# Nanobody mutations against a DUF6894 protein

The target is a DUF6894 domain-containing protein from unclassified Mesorhizobium.

Target sequence: MPRYFFDFHNDGEESTDDEGSEWESQQDAIDEAVRALVEITRELLPGTQQKELALRVFDDARGPVATATIRFEVTT

Starting nanobody, numbered sequentially along the chain: QVQLVESGGGLVRTGGSLRLSCAASGSVISKNIVKWYRQAPGLQREWIATILVGGLVVYASSVEGRFTGSRENEETVYLYLNNLEPEDTAVYYCEVDVKEIDVYYWGQGTQVTVSS

The two are predicted to dock like this:
Amino acid sequence: MPRYFFDFHNDGEESTDDEGSEWESQQDAIDEAVRALVEITRELLPGTQQKELALRVFDDARGPVATATIRFEVTT
Amino acid sequence: QVQLVESGGGLVRTGGSLRLSCAASGSVISKNIVKWYRQAPGLQREWIATILVGGLVVYASSVEGRFTGSRENEETVYLYLNNLEPEDTAVYYCEVDVKEIDVYYWGQGTQVTVSS
Repeated sequence: MPRYFFDFHNDGEESTDDEGSEWESQQDAIDEAVRALVEITRELLPGTQQKELALRVFDDARGPVATATIRFEVTT
Repeated sequence: QVQLVESGGGLVRTGGSLRLSCAASGSVISKNIVKWYRQAPGLQREWIATILVGGLVVYASSVEGRFTGSRENEETVYLYLNNLEPEDTAVYYCEVDVKEIDVYYWGQGTQVTVSS
């Protein structure tokens, strides 16, 4: 199966996925990025006033596939 | 249906280290996001880390730099606890959210006690 890489962005802090994981299709990898990002927001957003989270998906050639992004803010 | 078993807890001195394990038979761990939580007596459960299917780990700020999560194989993930402090004393739990059926599984937990 094709291999994809998921780099995580948290307000300028980046975590690189050096190992990657195998997915049957590009869409499956994108769907996983979306699901993972949603799960991460549950833990990181409470108690914050603003936050930007993203998962960037790359293919086996390190070509960009997609970026899933959540931008959050509390306005008073 | 699914039995998650945490292990590896124990009594350790401040500054010490432990390796916790979360295991289940089958593919439930390998196919799903695994989260670690802890709960001290009388307190609410605290999220510690989330291990993505690909092995990337996101940490709570309270433990970042001290704790390391990893996937060992299809049935087991680890949480390495380093530079432990008395405030880390808690029961540690792993949780799996099985996306196909929208059901959460977690185990009975493993006790970590850090003495001064």

All structures and binding changes here are computed rather than measured, and reflect how a structure prediction model rates each variant's interface.

## L56F

What happens when leucine 56, in the binder's CDR2 loop, becomes phenylalanine? The design comes out ahead in the prediction. Leucine rests against target F8 and S15. The ring keeps both and also reaches target F6, T16 and D17, so its broad face probably fills this patch of strand and loop more completely. Nearby, binder V53 gains a backbone hydrogen bond to target E32. This design becomes the parent.

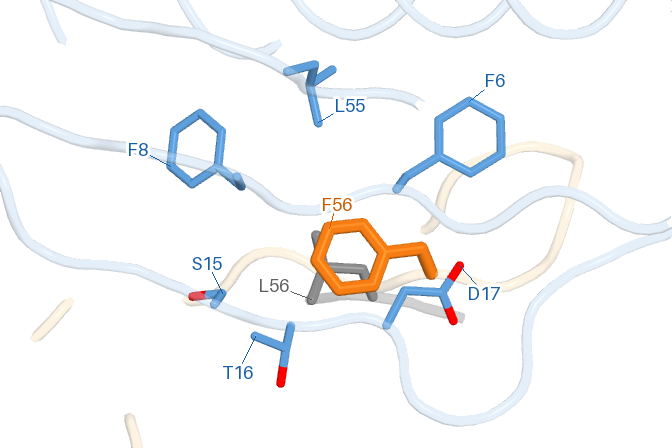
L56F beside target F6, F8, S15, T16 and D17, with the old side chain gray, the new one orange and target residues blue. Here and below, any dashes link polar atoms that lie close in one sampled model; the text goes by what most predictions agree on, which may be fewer bonds.

## Y104R

How does arginine compare with tyrosine at position 104 in CDR3? The mutation is predicted to be harmless, with no clear gain. Tyrosine lies against target R42 and hydrogen-bonds to it. Arginine trades that for a salt bridge to target E39, while bringing positive charge close to R42. The benefit and the costs may cancel, and the parent keeps Y104.

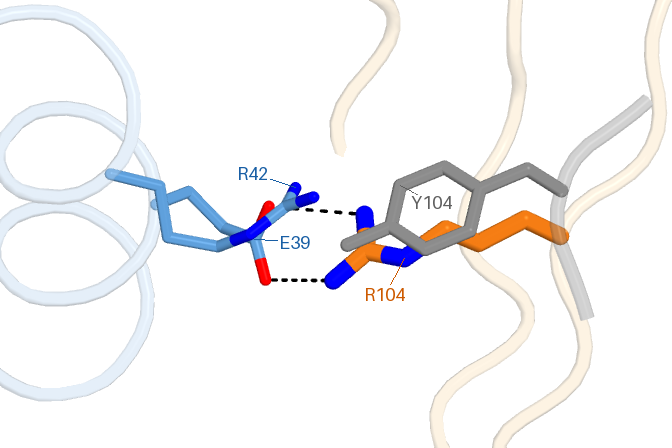
Y104R with target E39 and R42.

## F56R

Can arginine take the place of the ring at CDR2 position 56? F56R is expected to hurt. Arginine hydrogen-bonds to target S15 and to the backbone of F6 and S15, but of the ring's packing partners it keeps only D17. The new polar bonds apparently cannot repay the lost packing, including that on target aromatics F6 and F8. F56 stays.

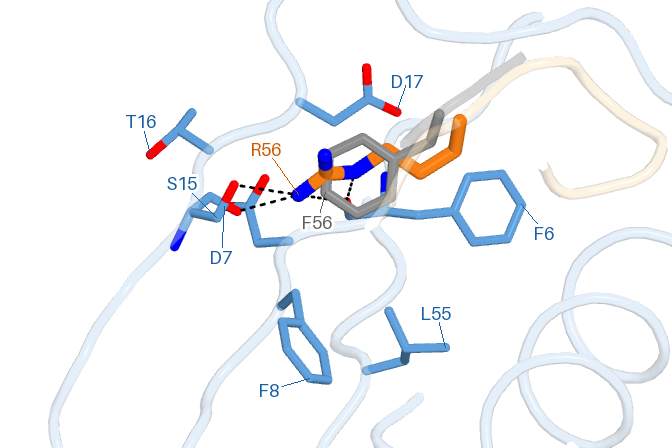
F56R among target F6, F8, S15, T16 and D17.

## K35Y

What if lysine 35 in CDR1 gives way to an uncharged tyrosine? The design comes out level with the parent in the prediction. Tyrosine still touches target E39, but the salt bridges to E39 and E43 disappear, as does a like-charge approach to target R42. Meanwhile, binder R45 pairs with E43. That new bridge and the eased repulsion may offset the loss. The parent retains K35.

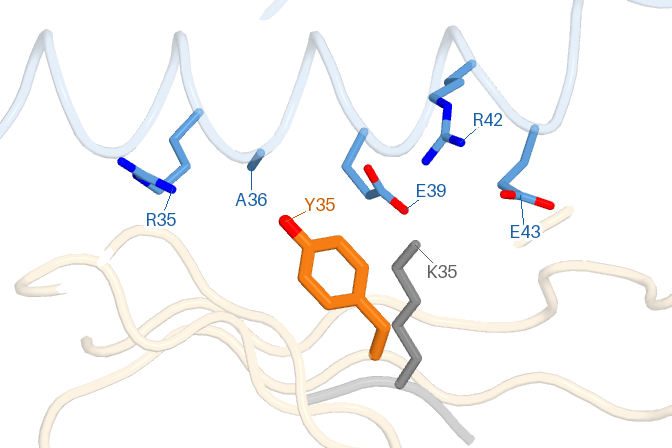
K35Y near target E39, R42 and E43.

## V53Y

How does a large aromatic fare in place of valine 53 in CDR2? V53Y is predicted to be harmful. Valine nestles against target W23 and E32. Tyrosine preserves the W23 contact and the backbone hydrogen bond to E32, yet no longer packs against that helix residue. A compact side chain seems to fit this spot better, and V53 remains.

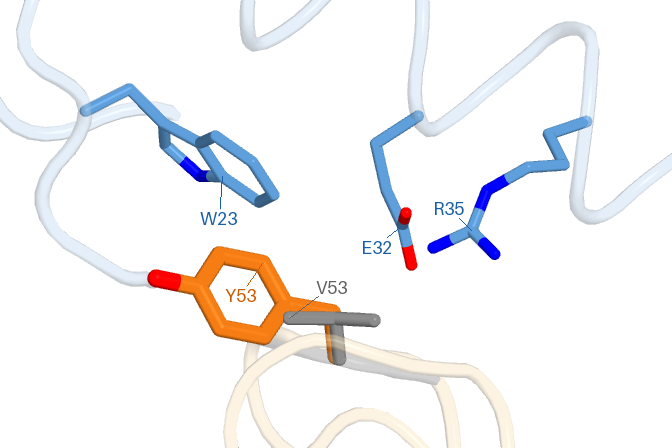
V53Y with target W23, E32 and R35.

## D97L

What follows from turning aspartate 97 in CDR3 into leucine? This mutation is expected to help. Aspartate holds a negative charge near target E39, which is also negative. Leucine packs against that glutamate instead, and binder K35 gains a hydrogen bond to its backbone. Glutamate has a short hydrocarbon stem, so the likely benefit is relief from repulsion together with some nonpolar contact. D97L joins L56F in the parent.

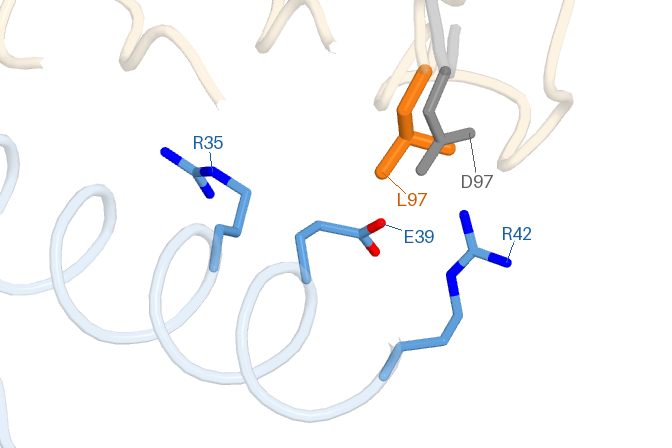
D97L beside target R35, E39 and R42.

## L52F

What does a leucine-to-phenylalanine exchange do at position 52 of CDR2? The design comes out behind in the prediction. Leucine touches target A36, and the ring adds target I40 and L55. Elsewhere, binder R45 comes near the like-charged target R42. That repulsion or a crowded fit could be responsible, but the contacts offer no clear explanation. Touching more residues does not guarantee better predicted binding, and L52 is kept.

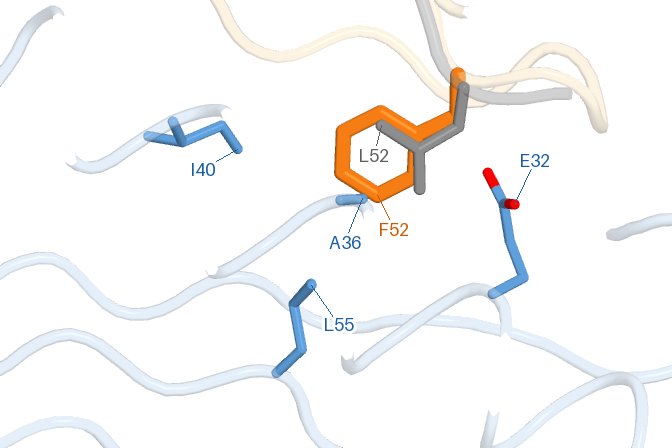
L52F with target A36, I40 and L55.

## V58Y

Suppose valine 58 in CDR2 grows into a tyrosine: which way does the prediction move? The mutation is predicted to be harmful. Tyrosine retains valine's contacts with target F8 and I40 and extends to N10 and L44. However, binder W47 loses target L44, binder T50 loses target I40, and binder V53 loses its backbone hydrogen bond. The ring appears to gain ground at its neighbors' expense, so V58 stays.

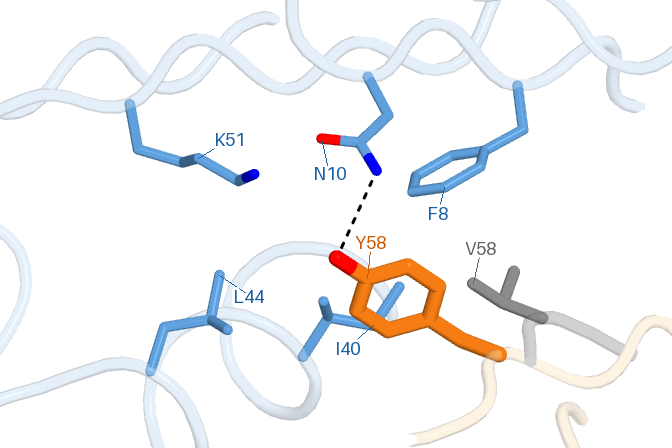
V58Y among target F8, N10, I40 and L44.

## F56N

How does asparagine, a small neutral amide, do at binder position 56? It comes out behind phenylalanine in the prediction. Asparagine hydrogen-bonds to the backbone of target F6 and S15 and stays against S15 and D17, but gives up packing on F6, F8 and T16. As with arginine, polar bonds seem a poor exchange for broad nonpolar coverage. The parent is unchanged.

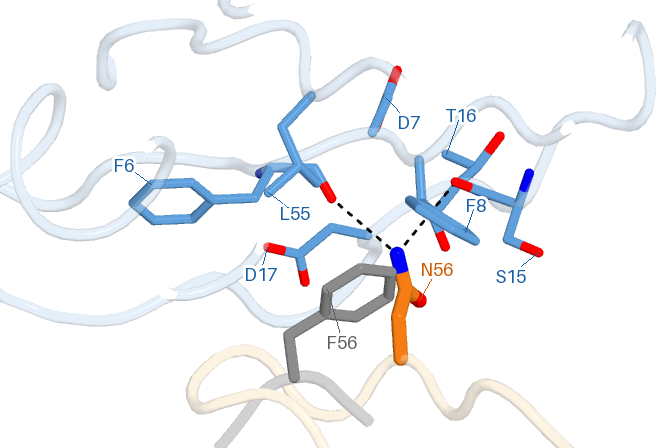
F56N with target F6, F8, S15, T16 and D17.

## F56Y

What if binder position 56 keeps its ring and adds only a hydroxyl? F56Y is expected to hurt a great deal. Tyrosine contacts target F8 and S15 and hydrogen-bonds to S15, while packing with F6, T16 and D17 is lost. Accommodating the hydroxyl may shift the ring or bury a polar group unfavorably. Even a conservative substitution can be costly, and F56 is retained.

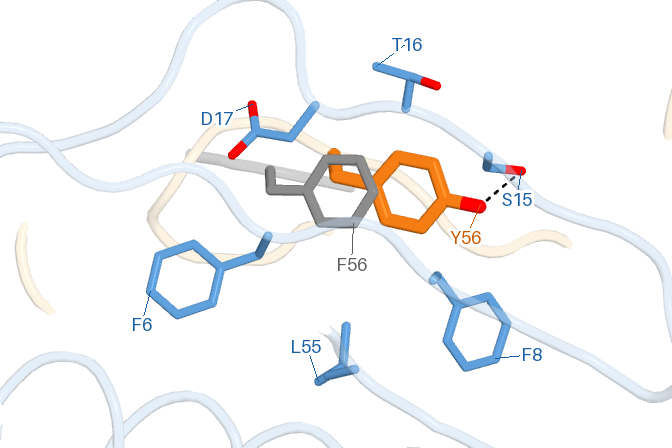
F56Y beside target F6, F8, S15, T16 and D17.

## V53P

What does proline do in place of valine 53 in CDR2? It is predicted to be harmless, leaving the design about even with the parent. Proline, which has no backbone NH, loses the hydrogen bond to target E32 but still packs against both W23 and E32. Tyrosine here keeps the bond and loses the E32 packing, so together they suggest that a compact fit matters more than this bond. With nothing gained, valine stays.

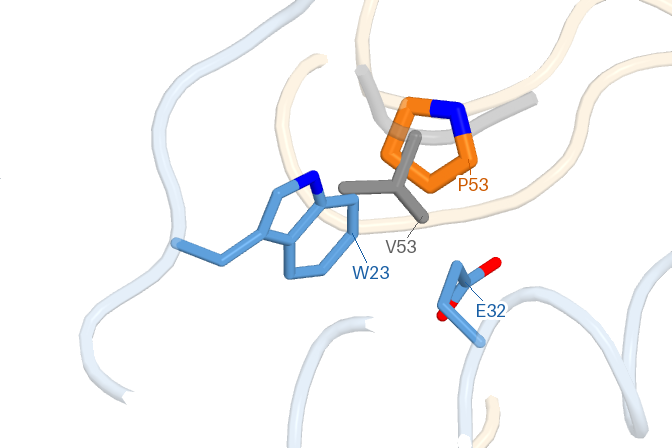
V53P with target W23 and E32.

## G54Y

What happens when glycine 54 in CDR2 acquires a tyrosine side chain? The design falls behind in the prediction. Glycine only grazes target G20, S21, W23 and E32. Tyrosine reaches target F6, but binder I33 leaves target A36, binder T50 leaves target I40, and binder V53 loses its backbone hydrogen bond. The added bulk or reduced backbone freedom may reseat the loop. The parent keeps its glycine.

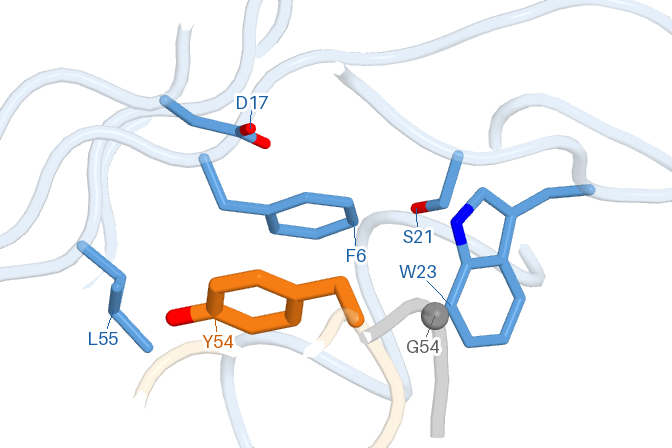
G54Y near target F6, D17, S21 and W23.

## F56S

How does the design respond when binder F56 shrinks to serine? The mutation is predicted to be very harmful. Serine touches target F6 and hydrogen-bonds to D17 and S21, but the ring's packing against F8, S15, T16 and D17 is gone. Binder V53 also parts from target W23. Serine is probably too small and polar to cover this patch, and the mutation is dropped.

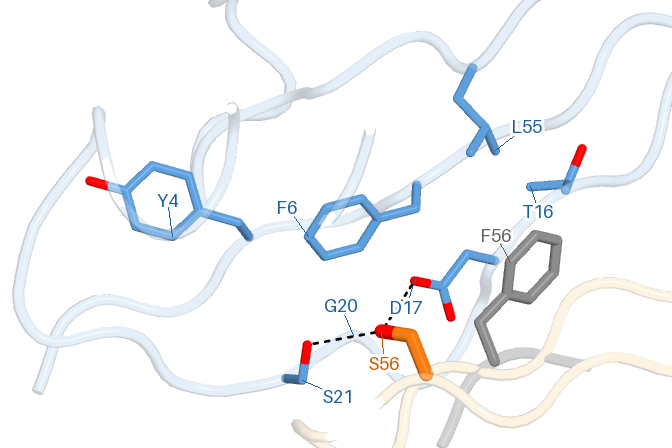
F56S with target F6, T16, D17 and S21.

## Y104R on the L56F/D97L parent

How does arginine at CDR3 position 104 fare now that the parent carries L97? Here it is predicted to be helpful. In this parent, tyrosine hydrogen-bonds to target E39 and lies against E39 and R42. Arginine forms a salt bridge with E39 and maintains the packing on R42, despite their like charges.

The same mutation is neutral in the earlier parent, which differs only in having D97. Perhaps that aspartate competes for the arginine's charge, or perhaps leucine lets it settle better against the target helix. The value of a mutation can depend on the residues around it. The parent is now L56F/D97L/Y104R.

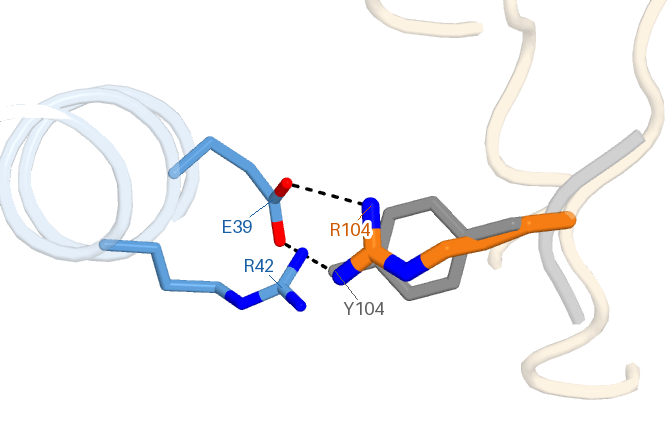
Y104R beside target E39 and R42.

## F56Y on the L56F/D97L/Y104R parent

How does tyrosine at CDR2 position 56 fare now that the parent carries R104? It comes out far behind in the prediction. This time the ring keeps target F6, F8 and D17 and gains a hydrogen bond to the backbone of S15, while losing its packing on S15 and T16. Different arrangements give similarly poor results, which suggests that the hydroxyl itself is hard to accommodate. F56 remains.

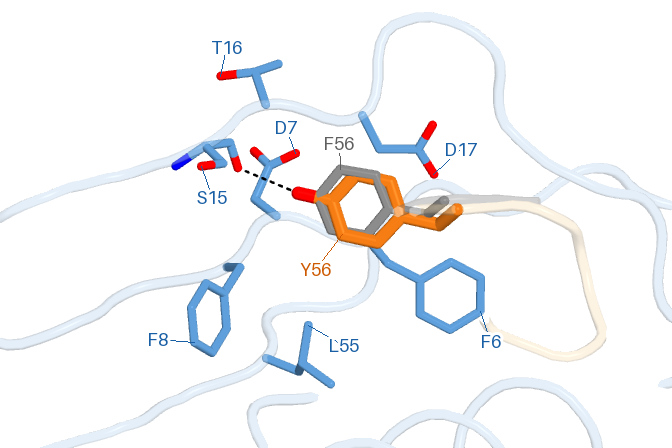
F56Y among target F6, F8, S15, T16 and D17.

## I29L

Does it matter whether CDR1 position 29 is isoleucine or its isomer, leucine? The swap is expected neither to help nor to hurt. Neither side chain makes lasting contact with the target, so moving the branch point presumably leaves the interface as it is. I29 stays in the parent.

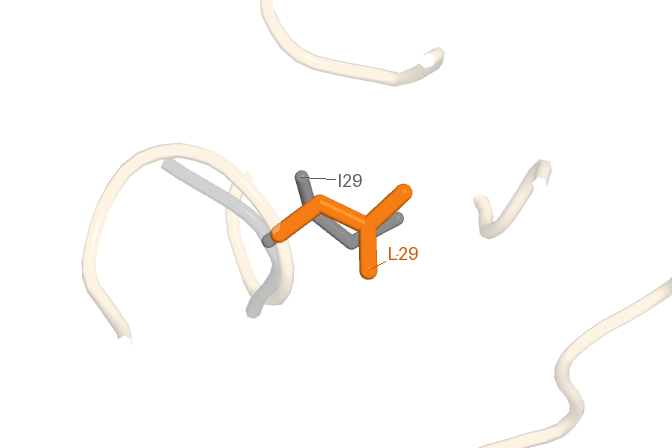
I29L, with no target residue near enough to be drawn.

## V53Y on the L56F/D97L/Y104R parent

What does tyrosine at CDR2 position 53 do with both CDR3 mutations in place? It is expected to hurt badly. Once again it holds on to target W23 and the backbone hydrogen bond to E32, but loses valine's packing against E32. This supports a preference for a compact residue, although the contacts do not explain why the penalty is larger in this parent. Valine is kept.

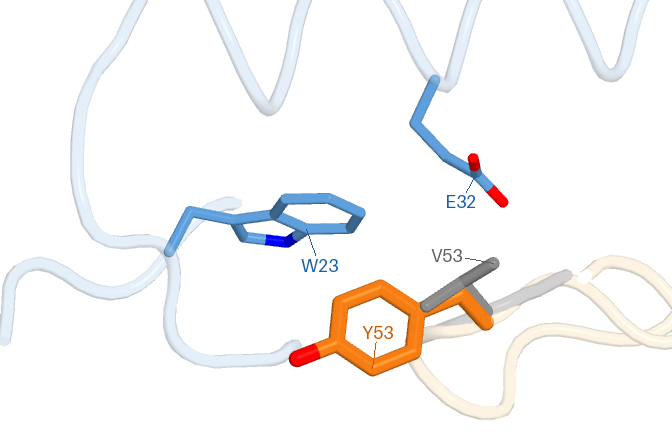
V53Y beside target W23 and E32.

## V103R

What about another arginine in CDR3, replacing valine 103? The design is about even with the parent in the prediction. Unlike its neighbor R104, binder position 103 has no consistent target partner as either valine or arginine. Extra positive charge seems to offer little without an acidic residue in reach, and the mutation is not carried forward.

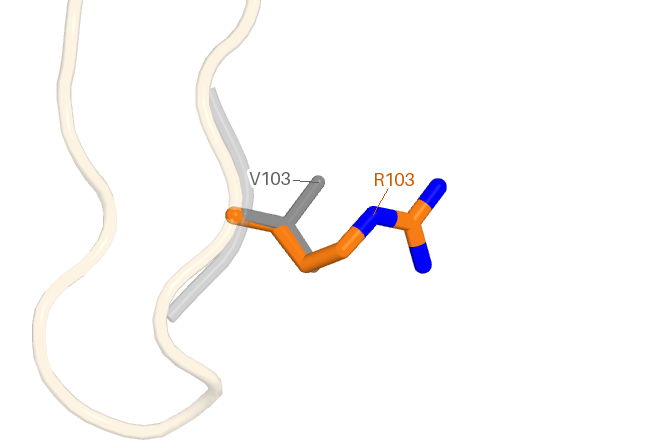
V103R, with no target residue close enough to appear.

## V58S

What if valine 58 in CDR2 becomes a smaller, polar serine? V58S is predicted to be strongly harmful. Valine bridges target F8 on a strand and I40 on the helix, whereas serine merely brushes I40 and L44. Binder F56 also loses target F6, and binder T50 loses target I40. Since tyrosine falls behind here too, the site appears to suit a modestly sized hydrophobic residue. V58 stays.

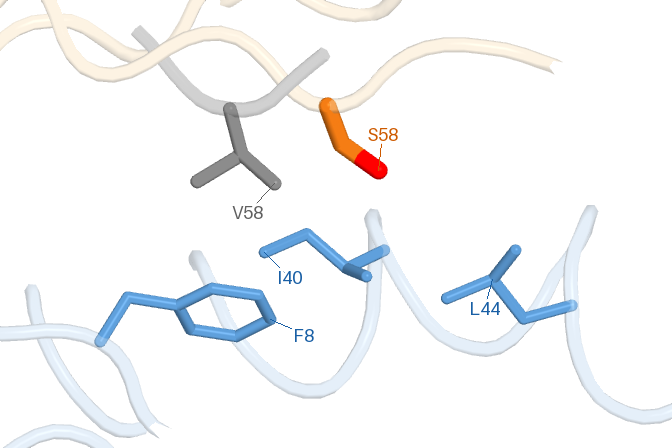
V58S with target F8, I40 and L44.

## L56F/D97L/Y104R

The best design overall carries L56F/D97L/Y104R. It comes out far ahead of the starting nanobody in the prediction, and its interface is modelled with confidence.

Final sequence: QVQLVESGGGLVRTGGSLRLSCAASGSVISKNIVKWYRQAPGLQREWIATILVGGFVVYASSVEGRFTGSRENEETVYLYLNNLEPEDTAVYYCEVLVKEIDVRYWGQGTQVTVSS

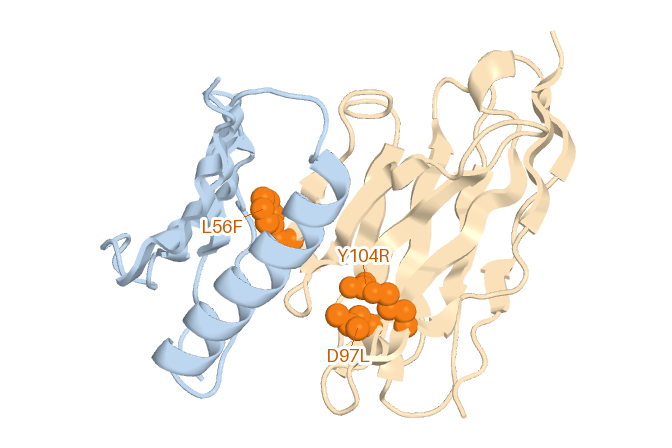
The whole final complex, with the target pale blue, the binder pale orange and the side chains of L56F/D97L/Y104R as orange spheres.

So what does this target want from a binder? In CDR2, the predictions favor nonpolar side chains of closely matched size. Phenylalanine at binder position 56 covers target F6, F8 and S15 through D17, and does better than leucine, arginine, asparagine, serine or tyrosine. Valine at 58 suits target F8 and I40, while a compact valine or proline at 53 suits target W23 and E32.

Along the charged target helix, the predictions favor leucine over aspartate at binder position 97, next to target E39. With that leucine present, they favor arginine at 104 to pair with the same glutamate. Binder K35 forms salt bridges with target E39 and E43, though tyrosine is tolerated there in an earlier parent. Binder I33 and T50 and framework residues Y37 and W47 also line this helix, but their alternatives are untested.

The predictions argue against larger aromatics at binder positions 52, 53, 54 and 58, polar groups at 56 and 58, and a negative charge at 97. Above all, they disfavor a new hydrogen bond or a longer reach that comes at the cost of the packing CDR2 already has.